The surface that this nanobody covers on the iron-sulfur cluster assembly protein CyaY consists of one face of the N-terminal helix, the C-terminal tail and a few neighbouring residues. It is rich in leucine and alanine, with acidic and other polar side chains alongside.

Target sequence: MNDSEFHLLADGLMQALEEALDACQSDADIDCETNGGVMTLSFENGSKIVINRQEPLHQIWLATRAGGYHFDYRNGQWRCSRSGVPLPQVLNEACSAQAGIPVTLDL

Starting nanobody (VHH) sequence: EVQLVESGGGLVQPGGSLRLSCAASGFDIVIPGFIGWVRRAPGKGEELVARIHLVFGTTSYADSVKGRFTISADISKNTAYLQMNSLRVEDTAVYYCARFRLSKEGGGLVPDYWGQGTLVTVSS

Structure prediction before any mutation:
């Protein structure tokens, strides 16, 4: 994967997350801000989830209260480089944990 | 102008296979959203057969086709596919490709664009 392909895929990912948060029907109050290619989700309890792109590695990084995760694009999916777990699963679990109520983003 | 053009329909015997294609133009299929296949059989309503998330590659299928149908996308060709295996007479329908967005009103998927449909006939 070259840098241009990564930029396209990462841009698409950020748009998909914004759309899913905007359409989310959970009672959770999640504030989403994107600045300089970094997305920050803020929860009512003061915790945050940070999503950013690591251009030199062609990775998406996710910082949650539970820990940090690095995702590679493999065969049409973003998978954790260590565990192989898909990004949608990790993000939905982190959002639910930090919201204190179920959150399911349609990803 | 956004267009979805289906192809690959036809007549096939039970147990056979077909591959449907949905060529998209006027938008890049990697932009957020879903591509899916909806079928209409005579005397029956619409059924969402399969859909794929264009960014995350996640898929879902109607129970009636699980294990037999596979949806995929080829970003380089701006095309989505439905591989239909082990076809049955009850799979006979007009198959439509559709682009979906998420409903801001919380109603699930909302179709933005439809193709013209391609006929699949499964008959001995």
């Amino acid at each position: 994967m070259n840098d241009s392909e990564f930029h396209l895929l990462a841009d698409g990912l950020m748009q998909a997350l914004e759309e899913a948060l905007d359409a989310c029907q959970s009672d959770a109050d999640i504030d989403c801000e994107t600045n300089g290619g970094v997305m920050t989700l803020s929860f009512e309890n003061g915790s945050k989830i940070v999503i950013n792109r690591q251009e030199p590695l062609h990775q998406i990084w996710l910082a949650t209260r539970a820990g940090g995760y690095h995702f590679d694009y493999r065969n049409g999916q973003w998978r954790c480089s260590r565990s192989g777990v898909p990004l949608p699963q990790v993000l939905n679990e982190a959002c639910s944990a930090q919201a204190g109520i179920p959150v399911t983003l349609d990803l | 102008e956004v267009q979805l053009v289906e192809s690959g329909g036809g007549l096939v015997q039970p147990g056979g296979s077909l591959r449907l294609s949905c060529a998209a133009s006027g938008f890049d299929i990697v932009i957020p959203g879903f591509i899916g296949w909806v079928r209409r059989a005579p005397g029956k309503g619409e059924e969402l057969v399969a859909r794929i998330h264009l960014v995350f590659g996640t898929t879902s299928y109607a129970d009636s086709v699980k294990g037999r149908f596979t949806i995929s996308a080829d970003i380089s060709k701006n095309t989505a596919y439905l591989q239909m295996n082990s076809l049955r007479v009850e799979d006979t329908a007009v198959y439509y490709c559709a682009r979906f967005r998420l409903s801001k009103e919380g109603g699930g998927l909302v179709p933005d664009y439809w193709g013209q449909g391609t006929l699949v006939t499964v008959s001995s």

Residues are numbered sequentially along each chain, not by an antibody scheme, and belong to the binder unless marked as the target's. In the starting design, V30 of CDR1 rests on target L8, and P32 on target Q15 and A16. From CDR2, V55 and F56 cover the hydrophobic surface around target L13, while H53 and T58 meet target L107. In CDR3, L102 lies against target A20, A23 and D106.

Every structure and every verdict on binding here comes from computation, and none from measurement. Each candidate carries one swap and is compared with the template, the best design up to that point.

With G106T in CDR3, computed binding goes up. Threonine only grazes target Q25, as glycine does, but the backbone of nearby K104 gains a hydrogen bond to that glutamine. The benefit therefore seems indirect: a small, branched residue in place of flexible glycine may settle the loop in a shape that presents its backbone to the target. This candidate becomes the template.

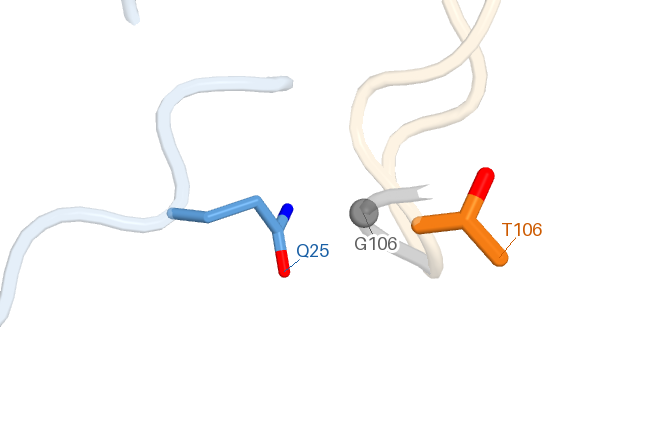
G106T beside target Q25, with the old side chain in gray, the new one in orange and the target residue in blue. Dashes in these pictures mark polar contacts in a single prediction; the text counts only contacts that most of the models share.

The neighbouring swap E105S is predicted to be neutral. Glutamate and serine both make only glancing contact with target Q25, so shortening the side chain and removing its charge appears to cost nothing and add nothing. The template keeps E105.

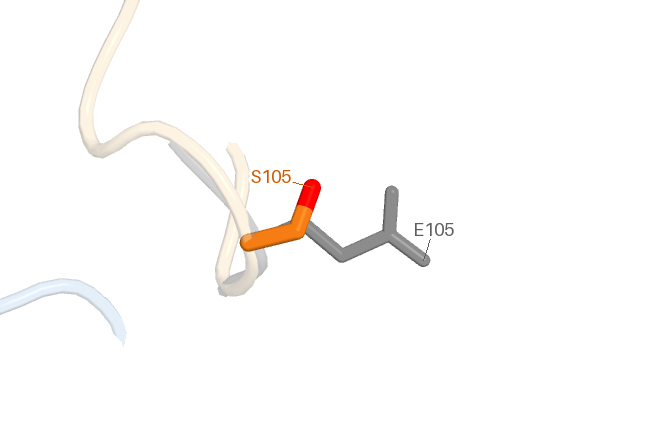
E105S, with no target residue near enough to be drawn.

K104Y, also in CDR3, sends computed binding sharply down. In the template, lysine lies against target D22 while its backbone bonds to target Q25. With tyrosine, the nanobody cannot be placed reliably on the target, so there are no new contacts to interpret. A rigid, uncharged ring may be a poor substitute for a flexible, positive chain beside an aspartate.

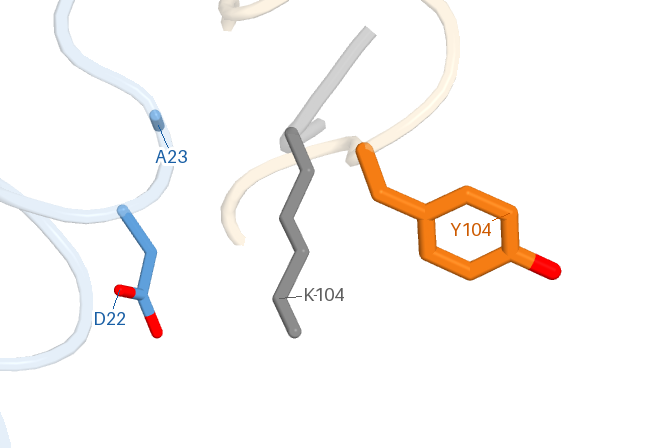
K104Y laid onto the earlier design's pose, with target D22 and A23.

G107M is predicted to be strongly deleterious. This CDR3 glycine brushes target A23, Q25 and D106, and the methionine variant has no dependable bound arrangement. Light contact need not mean spare room: the loop may require either the small size of glycine or the backbone angles it permits. G107 stays.

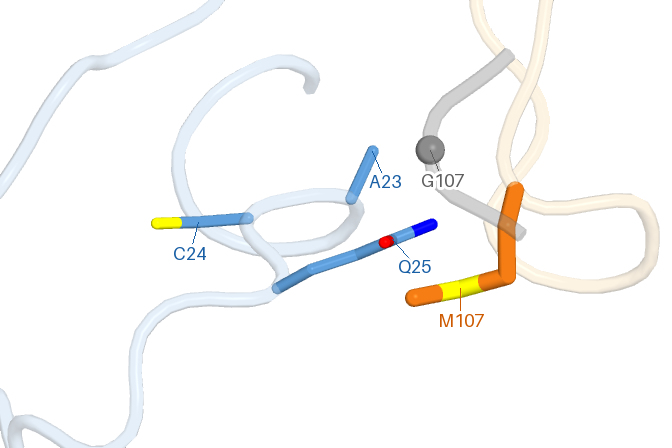
G107M with target A23, C24 and Q25.

In CDR1, I31G raises computed binding. Isoleucine makes only marginal contact with target L8 and Q15, and glycine just reaches target G12. The gains lie elsewhere, as both P32 and the CDR3 residue R101 come to rest against target E19. Removing a bulky side chain that does little at the interface plausibly lets the loops seat more closely on the helix. The swap joins G106T in the template.

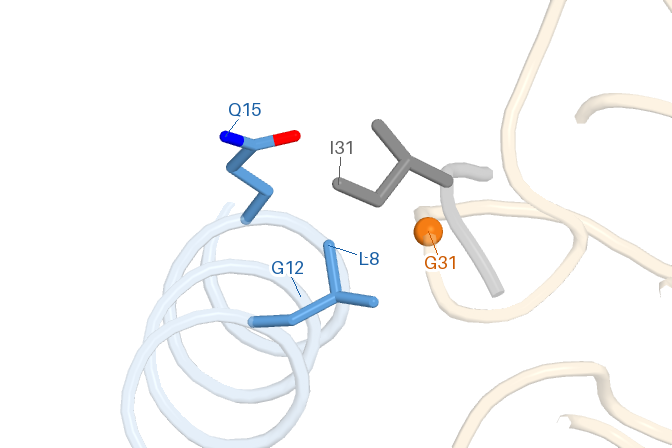
I31G with target L8, G12 and Q15.

T106H revisits the CDR3 threonine, and computed binding falls steeply. The light touch on target Q25 gives way to no consistent contact. Farther off, F34 meets target L107, F56 trades target W78 for target A16, and G57 forms a backbone-to-backbone hydrogen bond with target G76. These shifts do not explain the size of the loss, though histidine may fail to support the loop shape that threonine favors. T106 is retained.

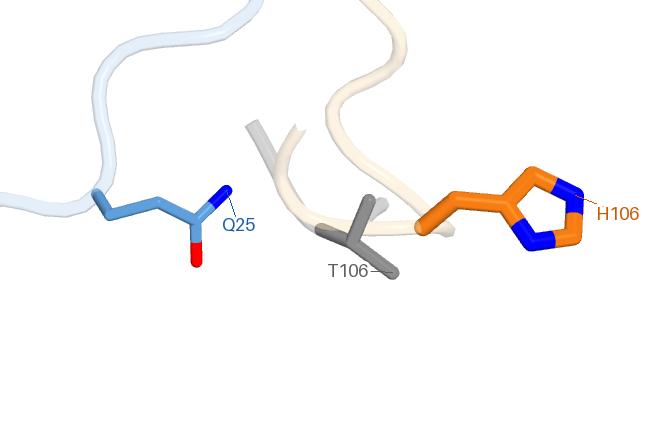
T106H with target Q25.

Computed binding goes down with R101S in CDR3. The template's arginine lies along target E19 and forms a salt bridge with it, whereas serine is uncharged and scarcely reaches the glutamate. F34 gains target L107 and G57 bonds to target G76, while F56 leaves target W78. The missing charge pair is the likeliest cause, and the swap is dropped.

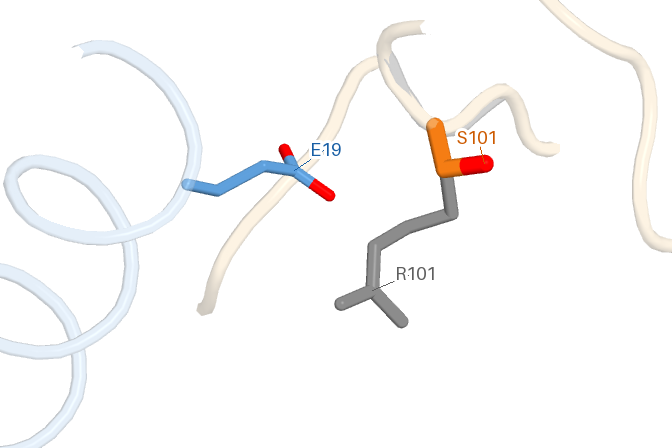
R101S with target E19.

At the same position, R101N is predicted to be highly deleterious. Asparagine keeps no stable contact with the target, and L102 also loses its packing against target E19. Taken with the serine result, this suggests that polarity alone is not enough, and that the glutamate calls for the reach and positive charge of arginine. R101 remains in the template.

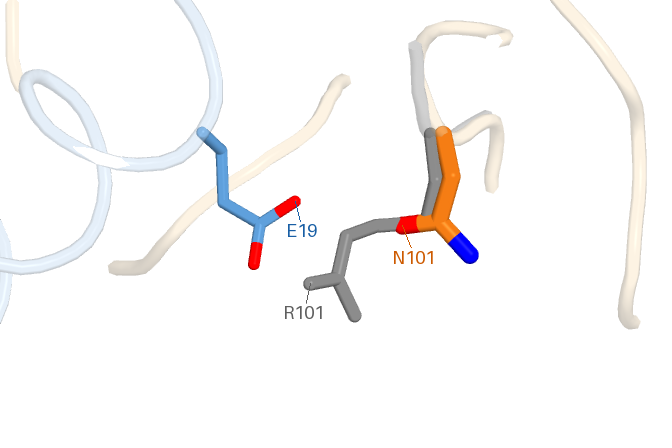
R101N with target E19.

H53V, in CDR2, brings a large drop in computed binding. Histidine sits against the target's terminal residue, L107, but the valine variant yields no trustworthy model of the complex. Although valine is hydrophobic, its short, branched side chain may be unable to replace the ring's flat surface or its polar groups. The template keeps H53.

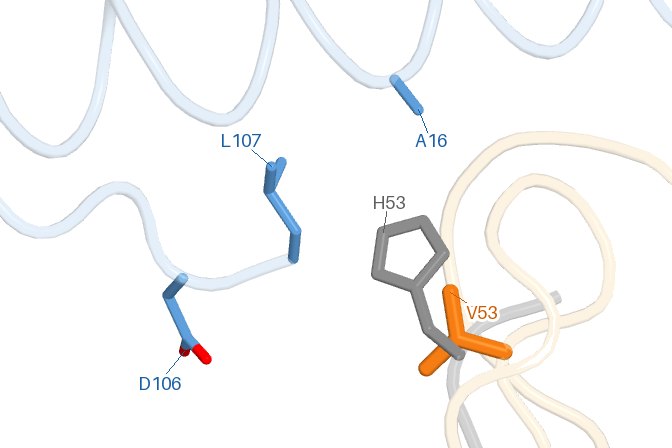
H53V with target A16, D106 and L107.

The CDR3 swap K104P is predicted to be deleterious. Proline still touches target D22, but it carries no charge, and the backbone hydrogen bond to target Q25 disappears, perhaps because proline restricts the backbone and has no amide hydrogen. Elsewhere F34, F56 and G57 gain contact with target L107, A16 and G76 respectively, while V55 loses target A16 and F56 loses target W78. The swap is not kept.

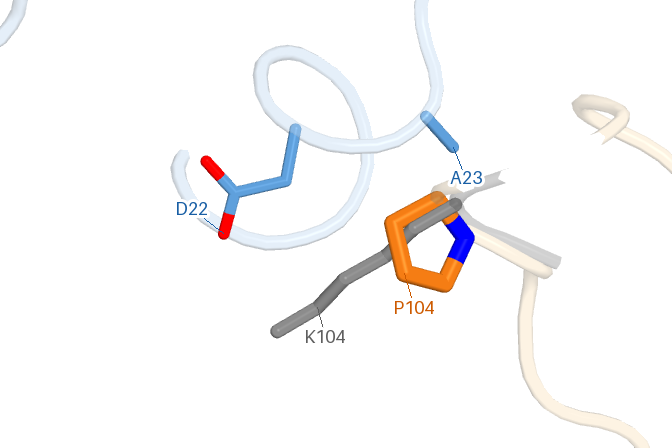
K104P with target D22 and A23.

With K104D, computed binding goes far down. Aspartate also stays against target D22 and loses the bond to target Q25, but it now sets one negative charge beside another. That repulsion probably adds to the penalty. New backbone hydrogen bonds from L54 to target Y73 and from G57 to target G76 do not compensate, nor does a shift of F56 from target W78 to target A16. Lysine stays.

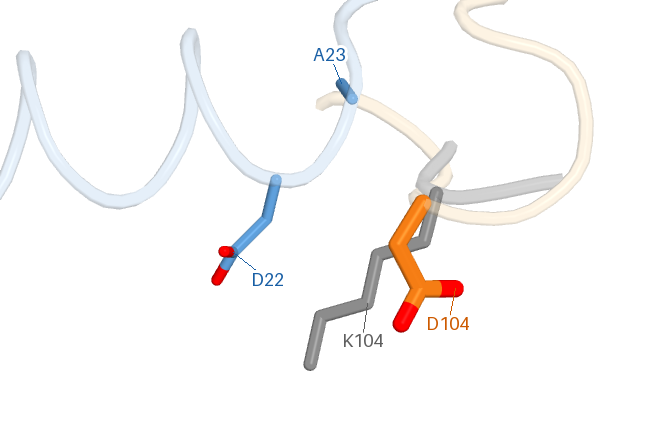
K104D with target D22 and A23.

F56L in CDR2 lowers computed binding severely. Phenylalanine occupies a hydrophobic pocket lined by target L13, L17, W78, L87, P88 and L107, while leucine reaches only target A16 and L107. The disturbance spreads, with P32 losing target E19, H53 losing target L107 and F34 moving from target D106 to target L107, although the L54 backbone gains a bond to target Y73. The pocket appears to need the volume of the aromatic ring, and F56 is retained.

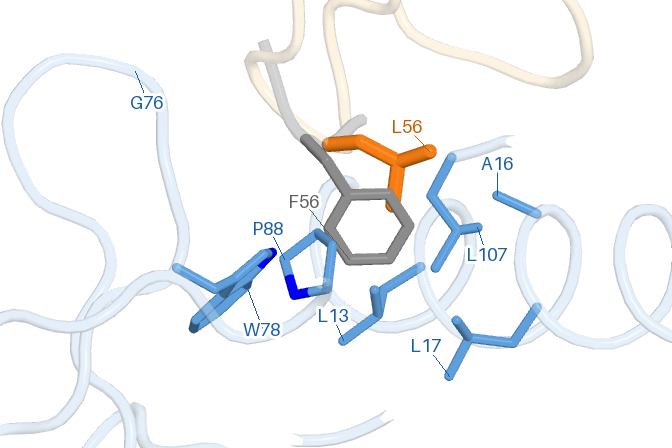
F56L with target L13, A16, L17, G76, W78, P88 and L107.

In the same loop, L54P is predicted to be beneficial. Leucine has no persistent contact with the target, and proline only skims target Y73 and G76. Around it, G57 forms the backbone-to-backbone bond with target G76, F34 gains target L107, and F56 takes over target A16 from V55 while leaving target W78. The same rearrangement accompanies K104P, so these contacts alone cannot account for the gain. Proline may instead stiffen CDR2 in a shape suited to the target. The template now carries G106T+I31G+L54P.

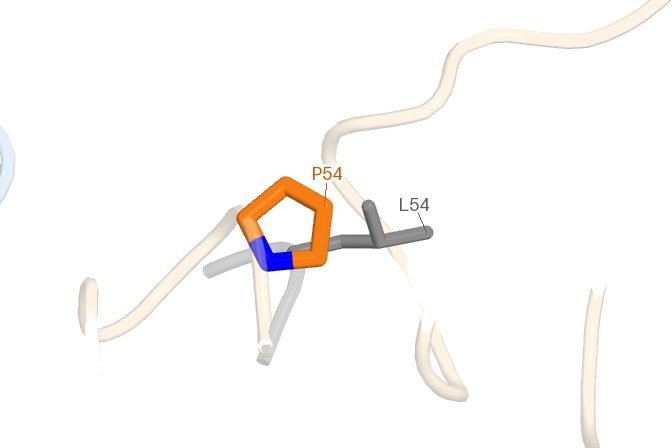
L54P, with no target residue close enough to be shown.

Computed binding drops heavily with G33N in CDR1. The glycine backbone forms a hydrogen bond with target E19, and with asparagine no bound position can be assigned with confidence. A backbone that approaches the target this closely probably leaves little space for a side chain, even a polar one. G33 stays.

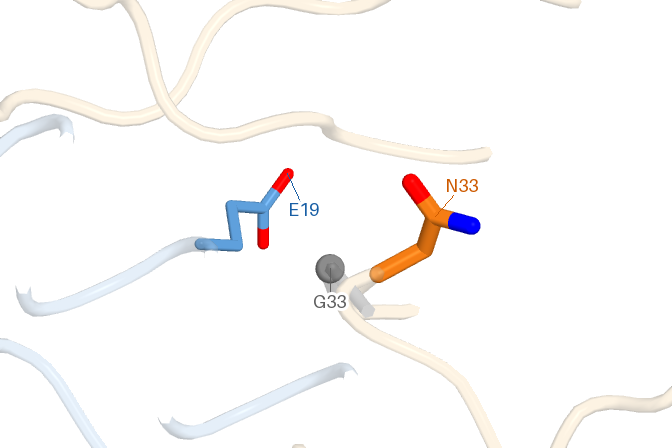
G33N laid onto the earlier design's pose, with target E19.

V55L enlarges a CDR2 side chain, and computed binding goes down. Leucine keeps valine's contacts with target G12 and L13 and adds target L9, while the P54 backbone bonds to target Y73 and F56 regains target W78. In exchange, F56 loses target L17, framework residue I75 loses target L9, and L102 loses its backbone bond to target E19. The extra bulk seems to displace more useful interactions, so valine is kept.

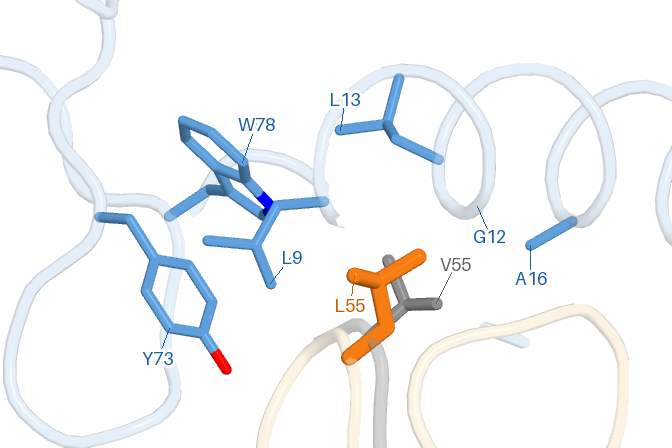
V55L with target L9, G12, L13, A16, Y73 and W78.

The same enlargement in CDR1, V30L, is predicted to be strongly deleterious. Valine rests on target L9, and leucine spans both target L8 and L9. However, D28 is parted from target L8 and P32 from target Q15 and E19, even as V55 regains target A16. The longer side chain may prop the rest of CDR1 away from the helix. The template retains V30.

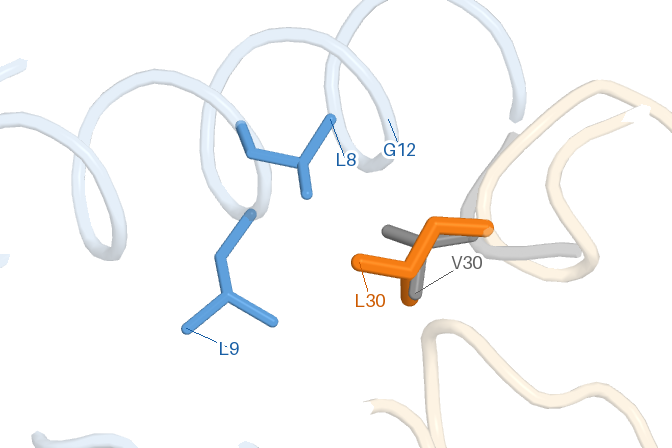
V30L with target L8, L9 and G12.

K104R leaves computed binding essentially unchanged. In the current template this CDR3 lysine contributes its backbone bond to target Q25, which arginine preserves while also lying against target D22. Alongside the tyrosine, proline and aspartate results, this points to a preference for a long, flexible, positive residue that keeps the backbone bond intact. With no clear gain, K104 stays.

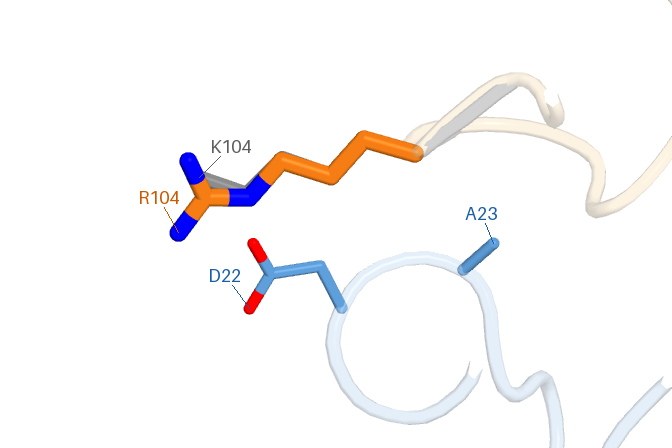
K104R with target D22 and A23.

S103A, in CDR3, is predicted to be neutral. Serine and alanine both sit at the fringe of target A23 and Q25, which suggests that the hydroxyl group contributes little. The template is unchanged.

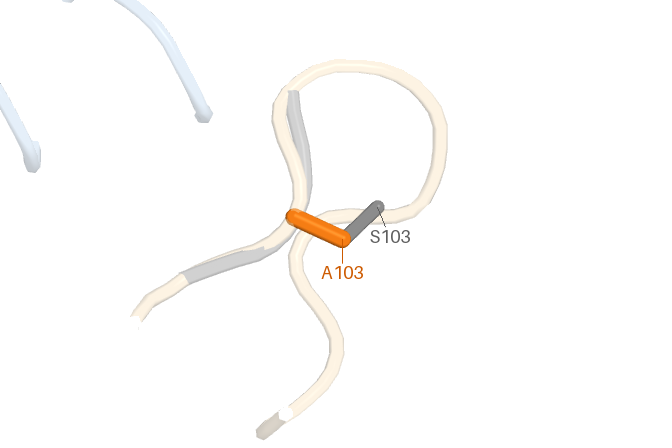
S103A, with no target residue near enough to appear.

The best design of the series is I31G+L54P+G106T. Its computed binding is far above that of the starting design, and its interface is predicted with confidence.

Final nanobody sequence: EVQLVESGGGLVQPGGSLRLSCAASGFDIVGPGFIGWVRRAPGKGEELVARIHPVFGTTSYADSVKGRFTISADISKNTAYLQMNSLRVEDTAVYYCARFRLSKETGGLVPDYWGQGTLVTVSS

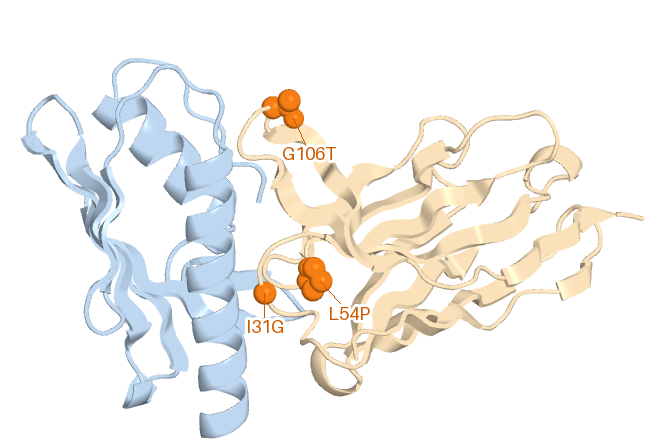
The whole final complex, with the target in pale blue, the binder in pale orange and the side chains that differ from the start as orange spheres.

The predictions favor a binder that fills the hydrophobic pocket between the target's helix and tail with an aromatic ring. F56 does so against target L13, A16, L17, P88 and L107, with H53 also resting on target L107. F34 and T58 help to enclose the tail, R51 forms a salt bridge with target D106, and I75 covers target L9 and Y73, although no swap tests these residues. On the acidic part of the helix, the favored side chains are long and positive: arginine at binder position 101 to pair with target E19, and lysine or arginine at 104 near target D22. Backbone hydrogen bonds complete the modelled interface, from G33 and L102 to target E19, from K104 to target Q25 and from G57 to target G76.

Around these anchors, the predictions favor residues that touch the target only lightly and probably shape the loops, namely G31, P54 and T106, while S103 and E105 tolerate the small replacements tried. They disfavor leucine in place of V30, V55 or F56, valine in place of H53, histidine in place of T106, and the side chains tried at G33 and G107. They also argue against removing the positive charge of R101 or K104, and strongly against placing an acidic residue beside target D22.